The target is the transcriptional regulator MraZ from Candidatus Hydrogenedentes.

Target sequence: MDKKWKASMYFGETHSALDDKGRLAVPVQFRRIMNVLDHDTWFITRGYDNSLFLFPKERWDKLLKEEIPGASLDPRIMDFRRFFIGGAAKAKLDRQGRLLIPLYLREYAGIEREGVLHGLEDHIQLWSNTGWRAFSERRMPDYKEMAAALFGNNRSASAQPTEDMNNAES

Starting minibinder sequence: MNELERLLRSPGGMEEAYRIFMRAAAELGFSEEDAFDLFERMVKAWRKGKDTDDYLDEFEKIFSGEKSSELFRLFLRLVQ

A model of the two together, with the target as the first chain:
Amino acid sequence: MDKKWKASMYFGETHSALDDKGRLAVPVQFRRIMNVLDHDTWFITRGYDNSLFLFPKERWDKLLKEEIPGASLDPRIMDFRRFFIGGAAKAKLDRQGRLLIPLYLREYAGIEREGVLHGLEDHIQLWSNTGWRAFSERRMPDYKEMAAALFGNNRSASAQPTEDMNNAES
Amino acid sequence: MNELERLLRSPGGMEEAYRIFMRAAAELGFSEEDAFDLFERMVKAWRKGKDTDDYLDEFEKIFSGEKSSELFRLFLRLVQ
Repeated sequence: MDKKWKASMYFGETHSALDDKGRLAVPVQFRRIMNVLDHDTWFITRGYDNSLFLFPKERWDKLLKEEIPGASLDPRIMDFRRFFIGGAAKAKLDRQGRLLIPLYLREYAGIEREGVLHGLEDHIQLWSNTGWRAFSERRMPDYKEMAAALFGNNRSASAQPTEDMNNAES
Repeated sequence: MNELERLLRSPGGMEEAYRIFMRAAAELGFSEEDAFDLFERMVKAWRKGKDTDDYLDEFEKIFSGEKSSELFRLFLRLVQ
């Protein structure tokens, strides 16, 4: 019997609105977790595929300390750090349960008045509705194949892709 | 109890306490909703009474049932 189960802090897909100043109305199920865990301070930055990543401060600090390559003059590391760290905005959950998403990040993600939120255990991702739909249309057809490759019988992938995955950066 | 207090006061300690508590609850067959409600009540009591030890009385009330007291004991053991 496998006892590796861990509780997820943030999970699920939901839709929410932004007001005319760019304040995201955090769904109630996330707000309860945020309040219980004292996740009132968040870092919001550019995600992949023109999405936004929202990290609670505790996760953000750990990410910077342990997972992102440290400060370096390597141009690839410097460019990643400029976009990811330099582009981050600090936001506090207000008393009405909202987080301000700065305009430059909303423009990057194509977000105006609505968005799609995904809880991914230790952070949240925010997409525009059109951006999420486009991403889903491209990737959902592969979803069953992704699961098989990651968790099932992946003998044909493990001879080469496993080596590549181990050699890949982050 | 001293280890729980140390954990709850530490940076990131609330997240760790949550993971430990929910794991203990799952091992004892609690639904995630019931476990979360118990944890939420515990945290609120802690925040309200941490500077006066008032939270201890509230913990006894929150974990007064047979299964919930078993959960709290397991949780404390895992925190160590």

All structures and binding effects described here are computer predictions, and none is a laboratory measurement.

## Trial 1: position 47

The binder's R47, in helix 3, forms a salt bridge with target D38 and hydrogen bonds to the backbone of target N35 and V36. What happens with R to F at position 47?

Result: Predicted affinity falls sharply, and the complex can no longer be modelled reliably. Phenylalanine has no charge and no side-chain hydrogen bond donor, so it probably removes a polar anchor.

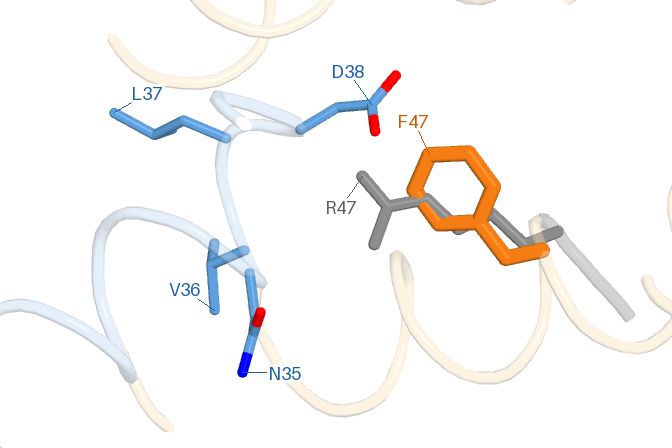
R to F at position 47 near target N35, V36, L37 and D38, with the old side chain gray, the new one orange and target residues blue. Here and below, any dashes link polar atoms that lie close in one sampled model; the text follows the consensus of the predictions, so the two can differ.

## Trial 2: position 47

Can a neutral, polar residue, through R to Q at position 47, take over arginine's bonds to target N35, V36 and D38?

Result: The modelled interaction gets weaker. Q47 only grazes target N35. Glutamine can donate hydrogen bonds, but seems to lack the reach and charge this site favors. The starting design remains the current lead.

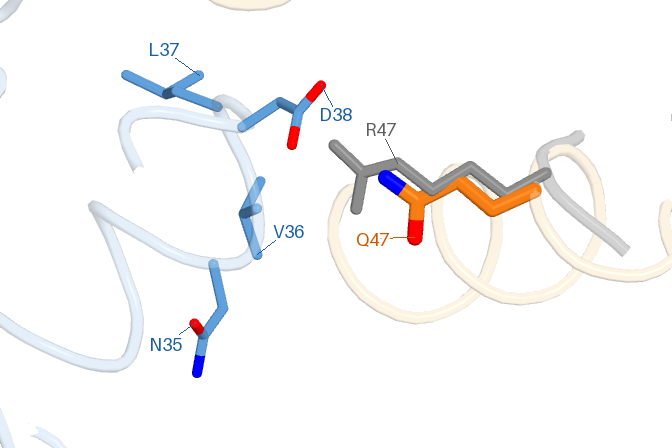
R to Q at position 47, beside target N35, V36, L37 and D38.

## Trial 3: positions 23 and 26

In binder helix 2, R23 and A26 each brush target W5. What follows from R to N at position 23 and A to S at position 26?

Result: Predicted affinity rises, making this the current lead. S26 rests against target W5 and hydrogen bonds to its backbone, while N23 lightly touches target A7. The binder also gains a backbone hydrogen bond from F30 to W5 and packing of A35 against it. A better hold on this target loop is the likely cause, though the mutations share the credit.

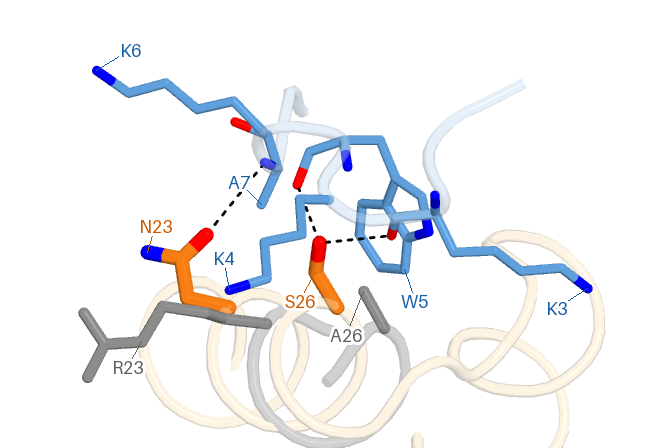
A to S at position 26 and R to N at position 23, with target K3 through A7.

## Trial 4: positions 18 and 25

The binder's Y18 lies against target M9 and L37 and hydrogen bonds to the S8 backbone, while its A25 contacts target W5. How do Y to G at position 18 and A to W at position 25 affect binding?

Result: The modelled interaction gets much weaker, with no dependable binding arrangement. Glycine gives up the tyrosine's contacts and may loosen helix 2, while tryptophan may crowd the target. Either could be responsible.

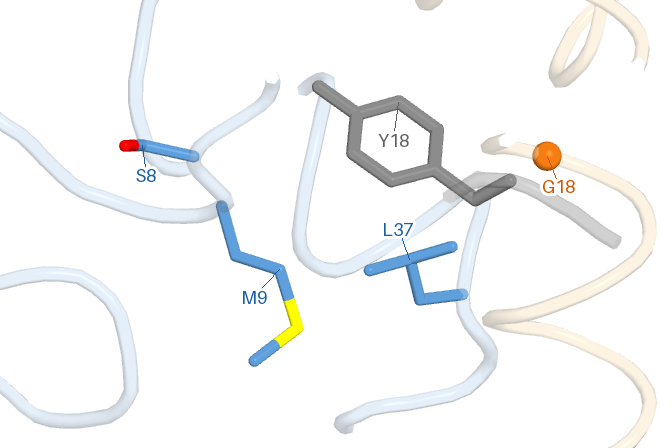
Y to G at position 18, overlaid on the earlier design's pose, with target S8, M9 and L37.

## Trial 5: position 12

The binder's G12 sits in a loop and has no consistent contact with the target. What does G to P at position 12 do?

Result: Predicted affinity falls. P12 also stays clear of the target, so contacts offer no explanation. Proline may restrict a backbone shape that glycine allows just before helix 2.

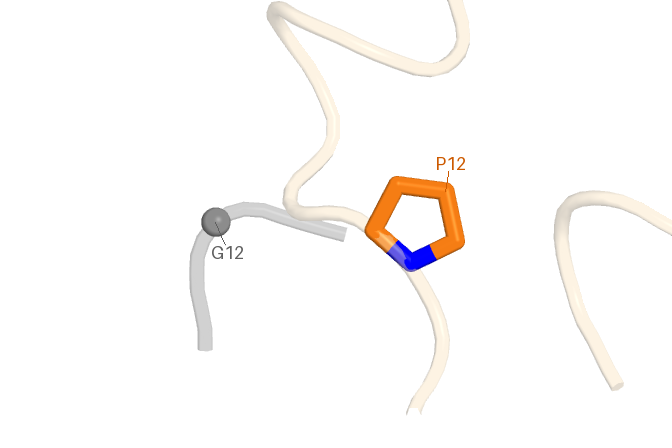
G to P at position 12, with the old binder overlaid on the new pose and no target residue close enough to draw.

## Trial 6: positions 26 and 40

The binder's S26 touches target W5 and bonds to its backbone. Its E40, in helix 3, forms a salt bridge with target R32 and leans on V36. What comes of S to A at position 26 and E to A at position 40?

Result: The modelled interaction weakens. A26 still meets target W5, without the hydrogen bond, and A40 only skims V36, without the salt bridge. Either lost polar bond could account for the decline.

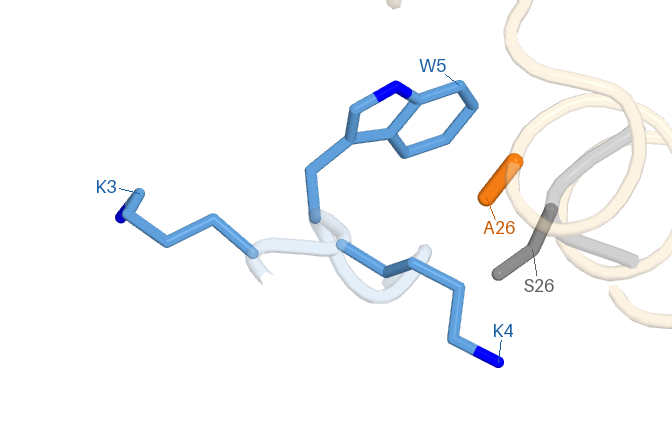
S to A at position 26, near target K3, K4 and W5.

## Trial 7: position 25

The methyl group of binder A25 rests on target W5. How does the design respond to A to G at position 25?

Result: Predicted affinity is essentially unchanged, and the current lead stays. G25 makes only faint contact with target W5, suggesting that the methyl group contributes little.

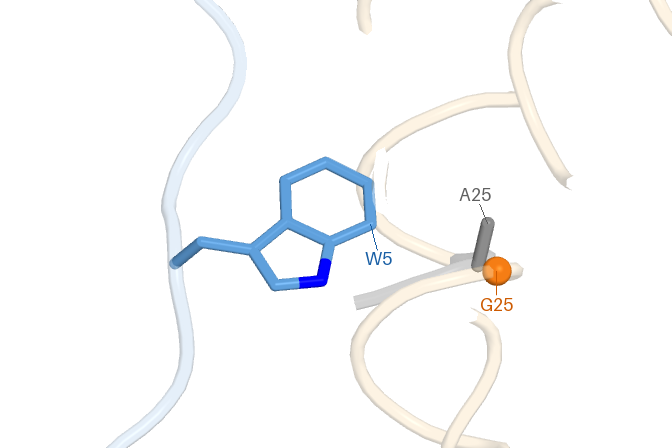
A to G at position 25, next to target W5.

## Trial 8: position 32

The binder's E32, in helix 3, lies against target W5. What is the effect of E to W at position 32?

Result: The modelled interaction gets stronger, and this variant becomes the current lead. W32 keeps the contact with target W5 and also reaches F11. A broad indole ring probably covers these aromatic residues better than a charged carboxylate can.

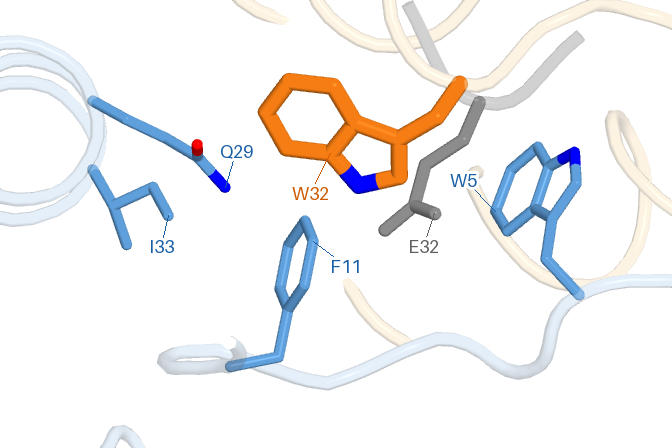
E to W at position 32, among target W5, F11, Q29 and I33.

## Trial 9: positions 47 and 49

Binder R47 bonds to target N35, V36 and D38, while nearby G49 makes no lasting target contact. What about R to K at position 47 with G to Y at position 49?

Result: Predicted affinity holds about level, so neither mutation is kept. K47 retains the salt bridge to target D38 and the bond to the N35 backbone, but not the bond to V36. Y49 stays off the target. Taken with the phenylalanine and glutamine variants, this suggests that position 47 needs a long, positive side chain.

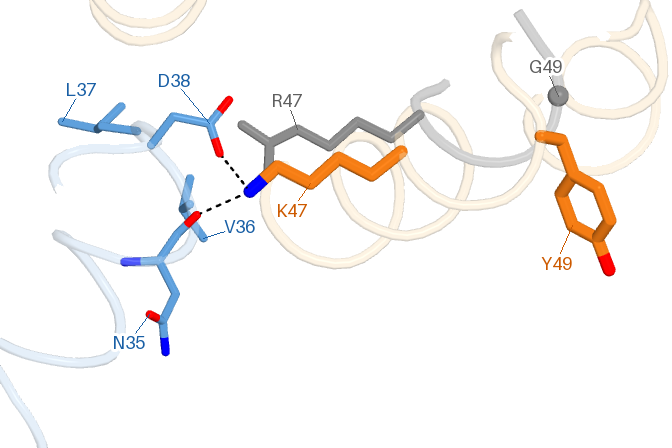
R to K at position 47 and G to Y at position 49, with target N35 through D38.

## Trial 10: positions 23 and 33

In the current lead, N23 hydrogen bonds to the backbone of target A7, and E33 forms a salt bridge with target R32. What happens with N to Q at position 23 and E to D at position 33?

Result: The modelled interaction stays much the same, and the current lead stands. Q23 only brushes target A7, D33 has no persistent target contact, and binder M22 leaves A7. These contacts appear dispensable here.

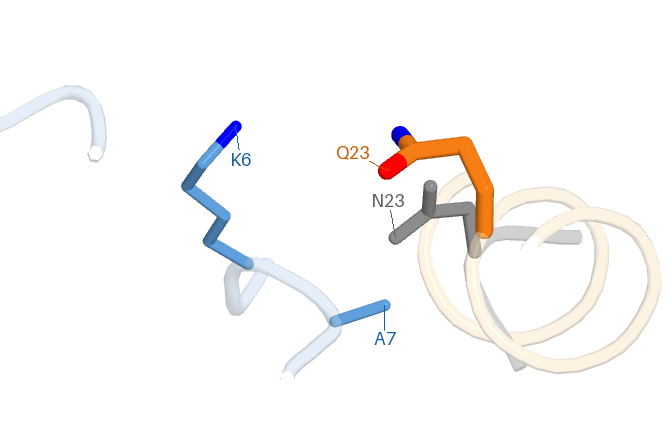
N to Q at position 23, beside target K6 and A7.

## Trial 11: positions 36 and 40

Binder F36 nestles against R32, I33 and V36 on a target helix, and E40 pairs with target R32 while touching V36. How do F to H at position 36 and E to Q at position 40 fare?

Result: Predicted affinity falls steeply. H36 loses target I33, and Q40 keeps only V36. Binder D37 loses its salt bridge to target R32, and Y18 its bond to the S8 backbone. New contacts, binder Y18 with target V36 and binder W32 with target R32, do not compensate. Poorer hydrophobic packing and lost charge pairing probably contribute, in unknown shares.

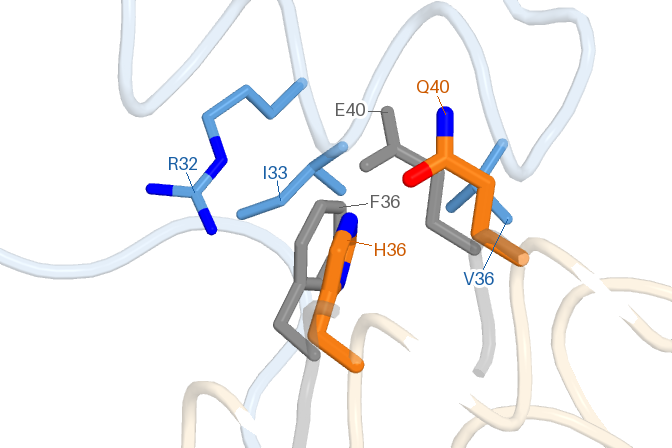
F to H at position 36 and E to Q at position 40, facing target R32, I33 and V36.

## Trial 12: positions 26 and 35

Binder S26 and A35 both contact target W5, with S26 also bonding to its backbone. What do S to V at position 26 and A to L at position 35 bring?

Result: The modelled interaction gets weaker. Neither new residue holds onto the target. The binder also loses M22's contact with W5, N23's bond to A7 and E27's salt bridge with K4, although its I20 now meets target M1. The added bulk may displace the target loop, and valine cannot replace serine's hydrogen bond.

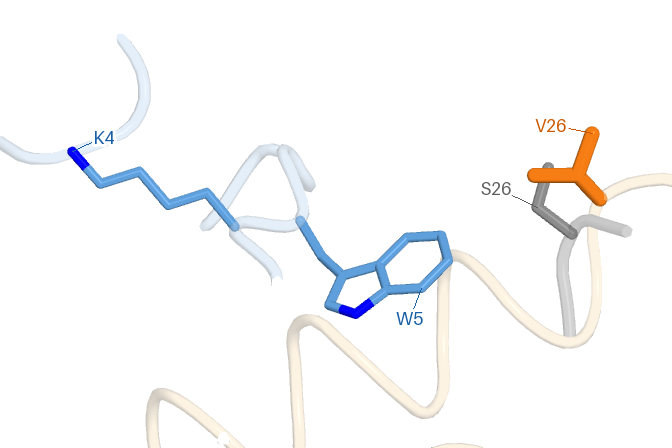
S to V at position 26, near target K4 and W5.

## Trial 13: positions 19 and 37

Binder R19 grazes target A7, and D37 forms a salt bridge with target R32. What follows from R to K at position 19 and D to P at position 37?

Result: Predicted affinity rises, and both mutations enter the current lead. K19 still grazes target A7, while P37 only skims R32. Binder M22 and A35 lose their contacts with target A7 and W5, respectively. The contacts do not explain the gain. Proline might reshape helix 3, but neither mutation is tested alone.

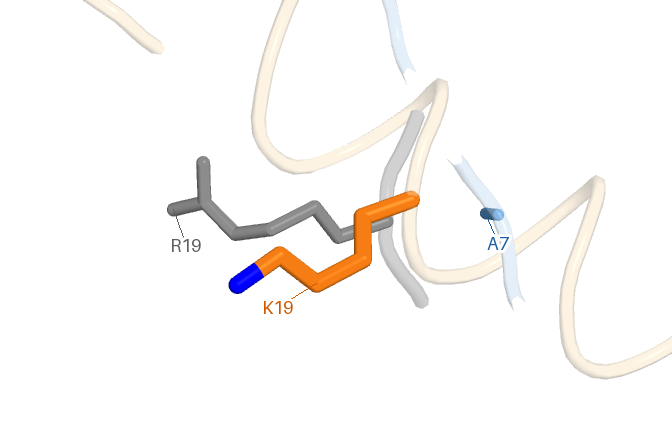
R to K at position 19, beside target A7.

## Trial 14: positions 26 and 32

Binder S26 touches target W5 and bonds to its backbone, while W32 now covers target W5, F11 and I33. What is the effect of S to A at position 26 with W to R at position 32?

Result: The modelled interaction becomes far weaker. A26 touches target W5 without the hydrogen bond. The binder's new arginine contacts target F11 and bonds to the S8 backbone, but leaves W5 and I33. Binder M22 regains target A7. Putting a charge on this hydrophobic patch is probably costly, and losing serine may add to the cost.

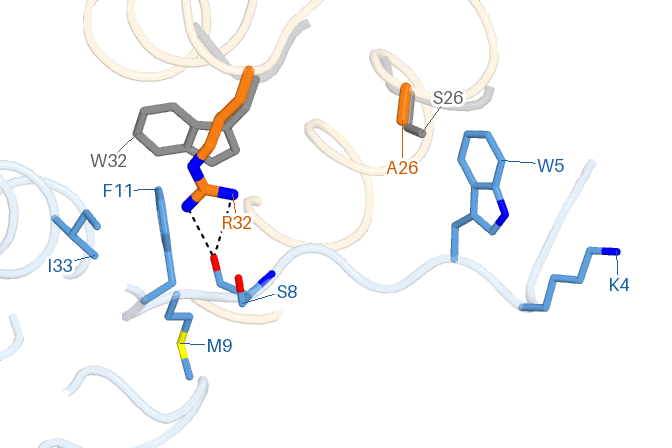
W to R at position 32 and S to A at position 26, with target K4, W5, S8, M9, F11 and I33.

## Trial 15: position 25

Binder A25 has no regular target contact in the current lead. What does A to M at position 25 do?

Result: Predicted affinity falls. M25 makes no lasting target contact either, leaving the decline unexplained by contacts. Since glycine was tolerated earlier, this position may simply suit small residues.

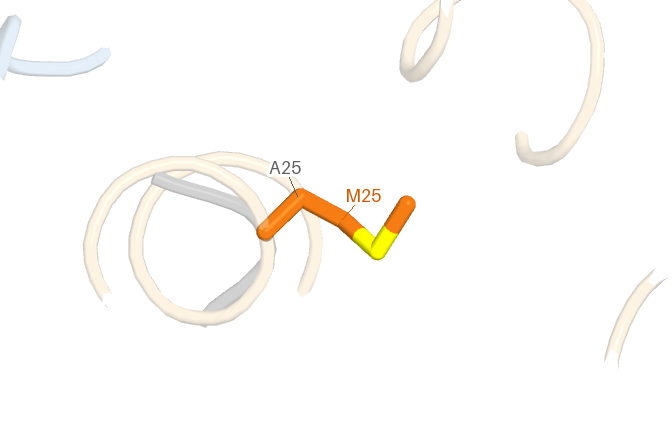
A to M at position 25, with no target residue close enough to draw.

## The final design

The best design comes from trial 13 and carries K19, N23, S26, W32 and P37. Its predicted affinity is far higher than the starting design's, and its interface is modelled with confidence.

Final sequence: MNELERLLRSPGGMEEAYKIFMNAASELGFSWEDAFPLFERMVKAWRKGKDTDDYLDEFEKIFSGEKSSELFRLFLRLVQ

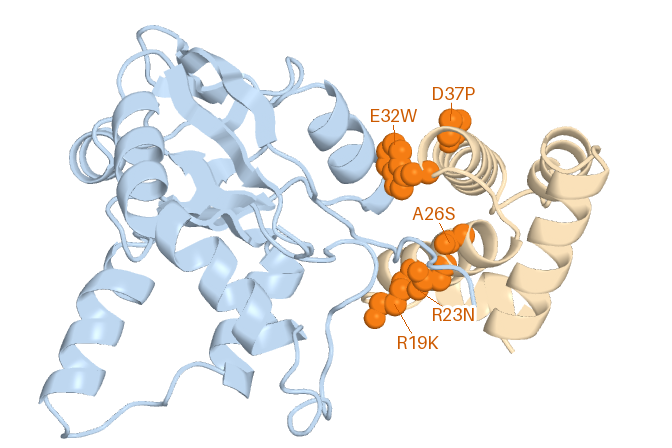
The final complex, with the target pale blue, the binder pale orange and side chains that differ from the start as orange spheres.

## What the target wants

The predictions favor a hydrophobic center, with binder W32 covering target W5, F11 and I33, and binder F36 against target R32, I33 and V36. Binder Y18 extends this surface over target M9 and L37, although its contribution is never isolated.

Around that center, they favor well-placed polar groups: arginine or perhaps lysine at binder position 47 for target D38 and the N35 backbone, and probably serine at 26 for the W5 backbone and glutamate at 40 for target R32. The salt bridges from binder positions 33 and 37 appear optional.

They disfavor neutral residues at binder position 47, proline at 12 and large side chains at 25. Paired mutations also caution against removing the ring at 18, placing charged or polar residues at 32 or 36, and adding bulk at 26 and 35 beside target W5.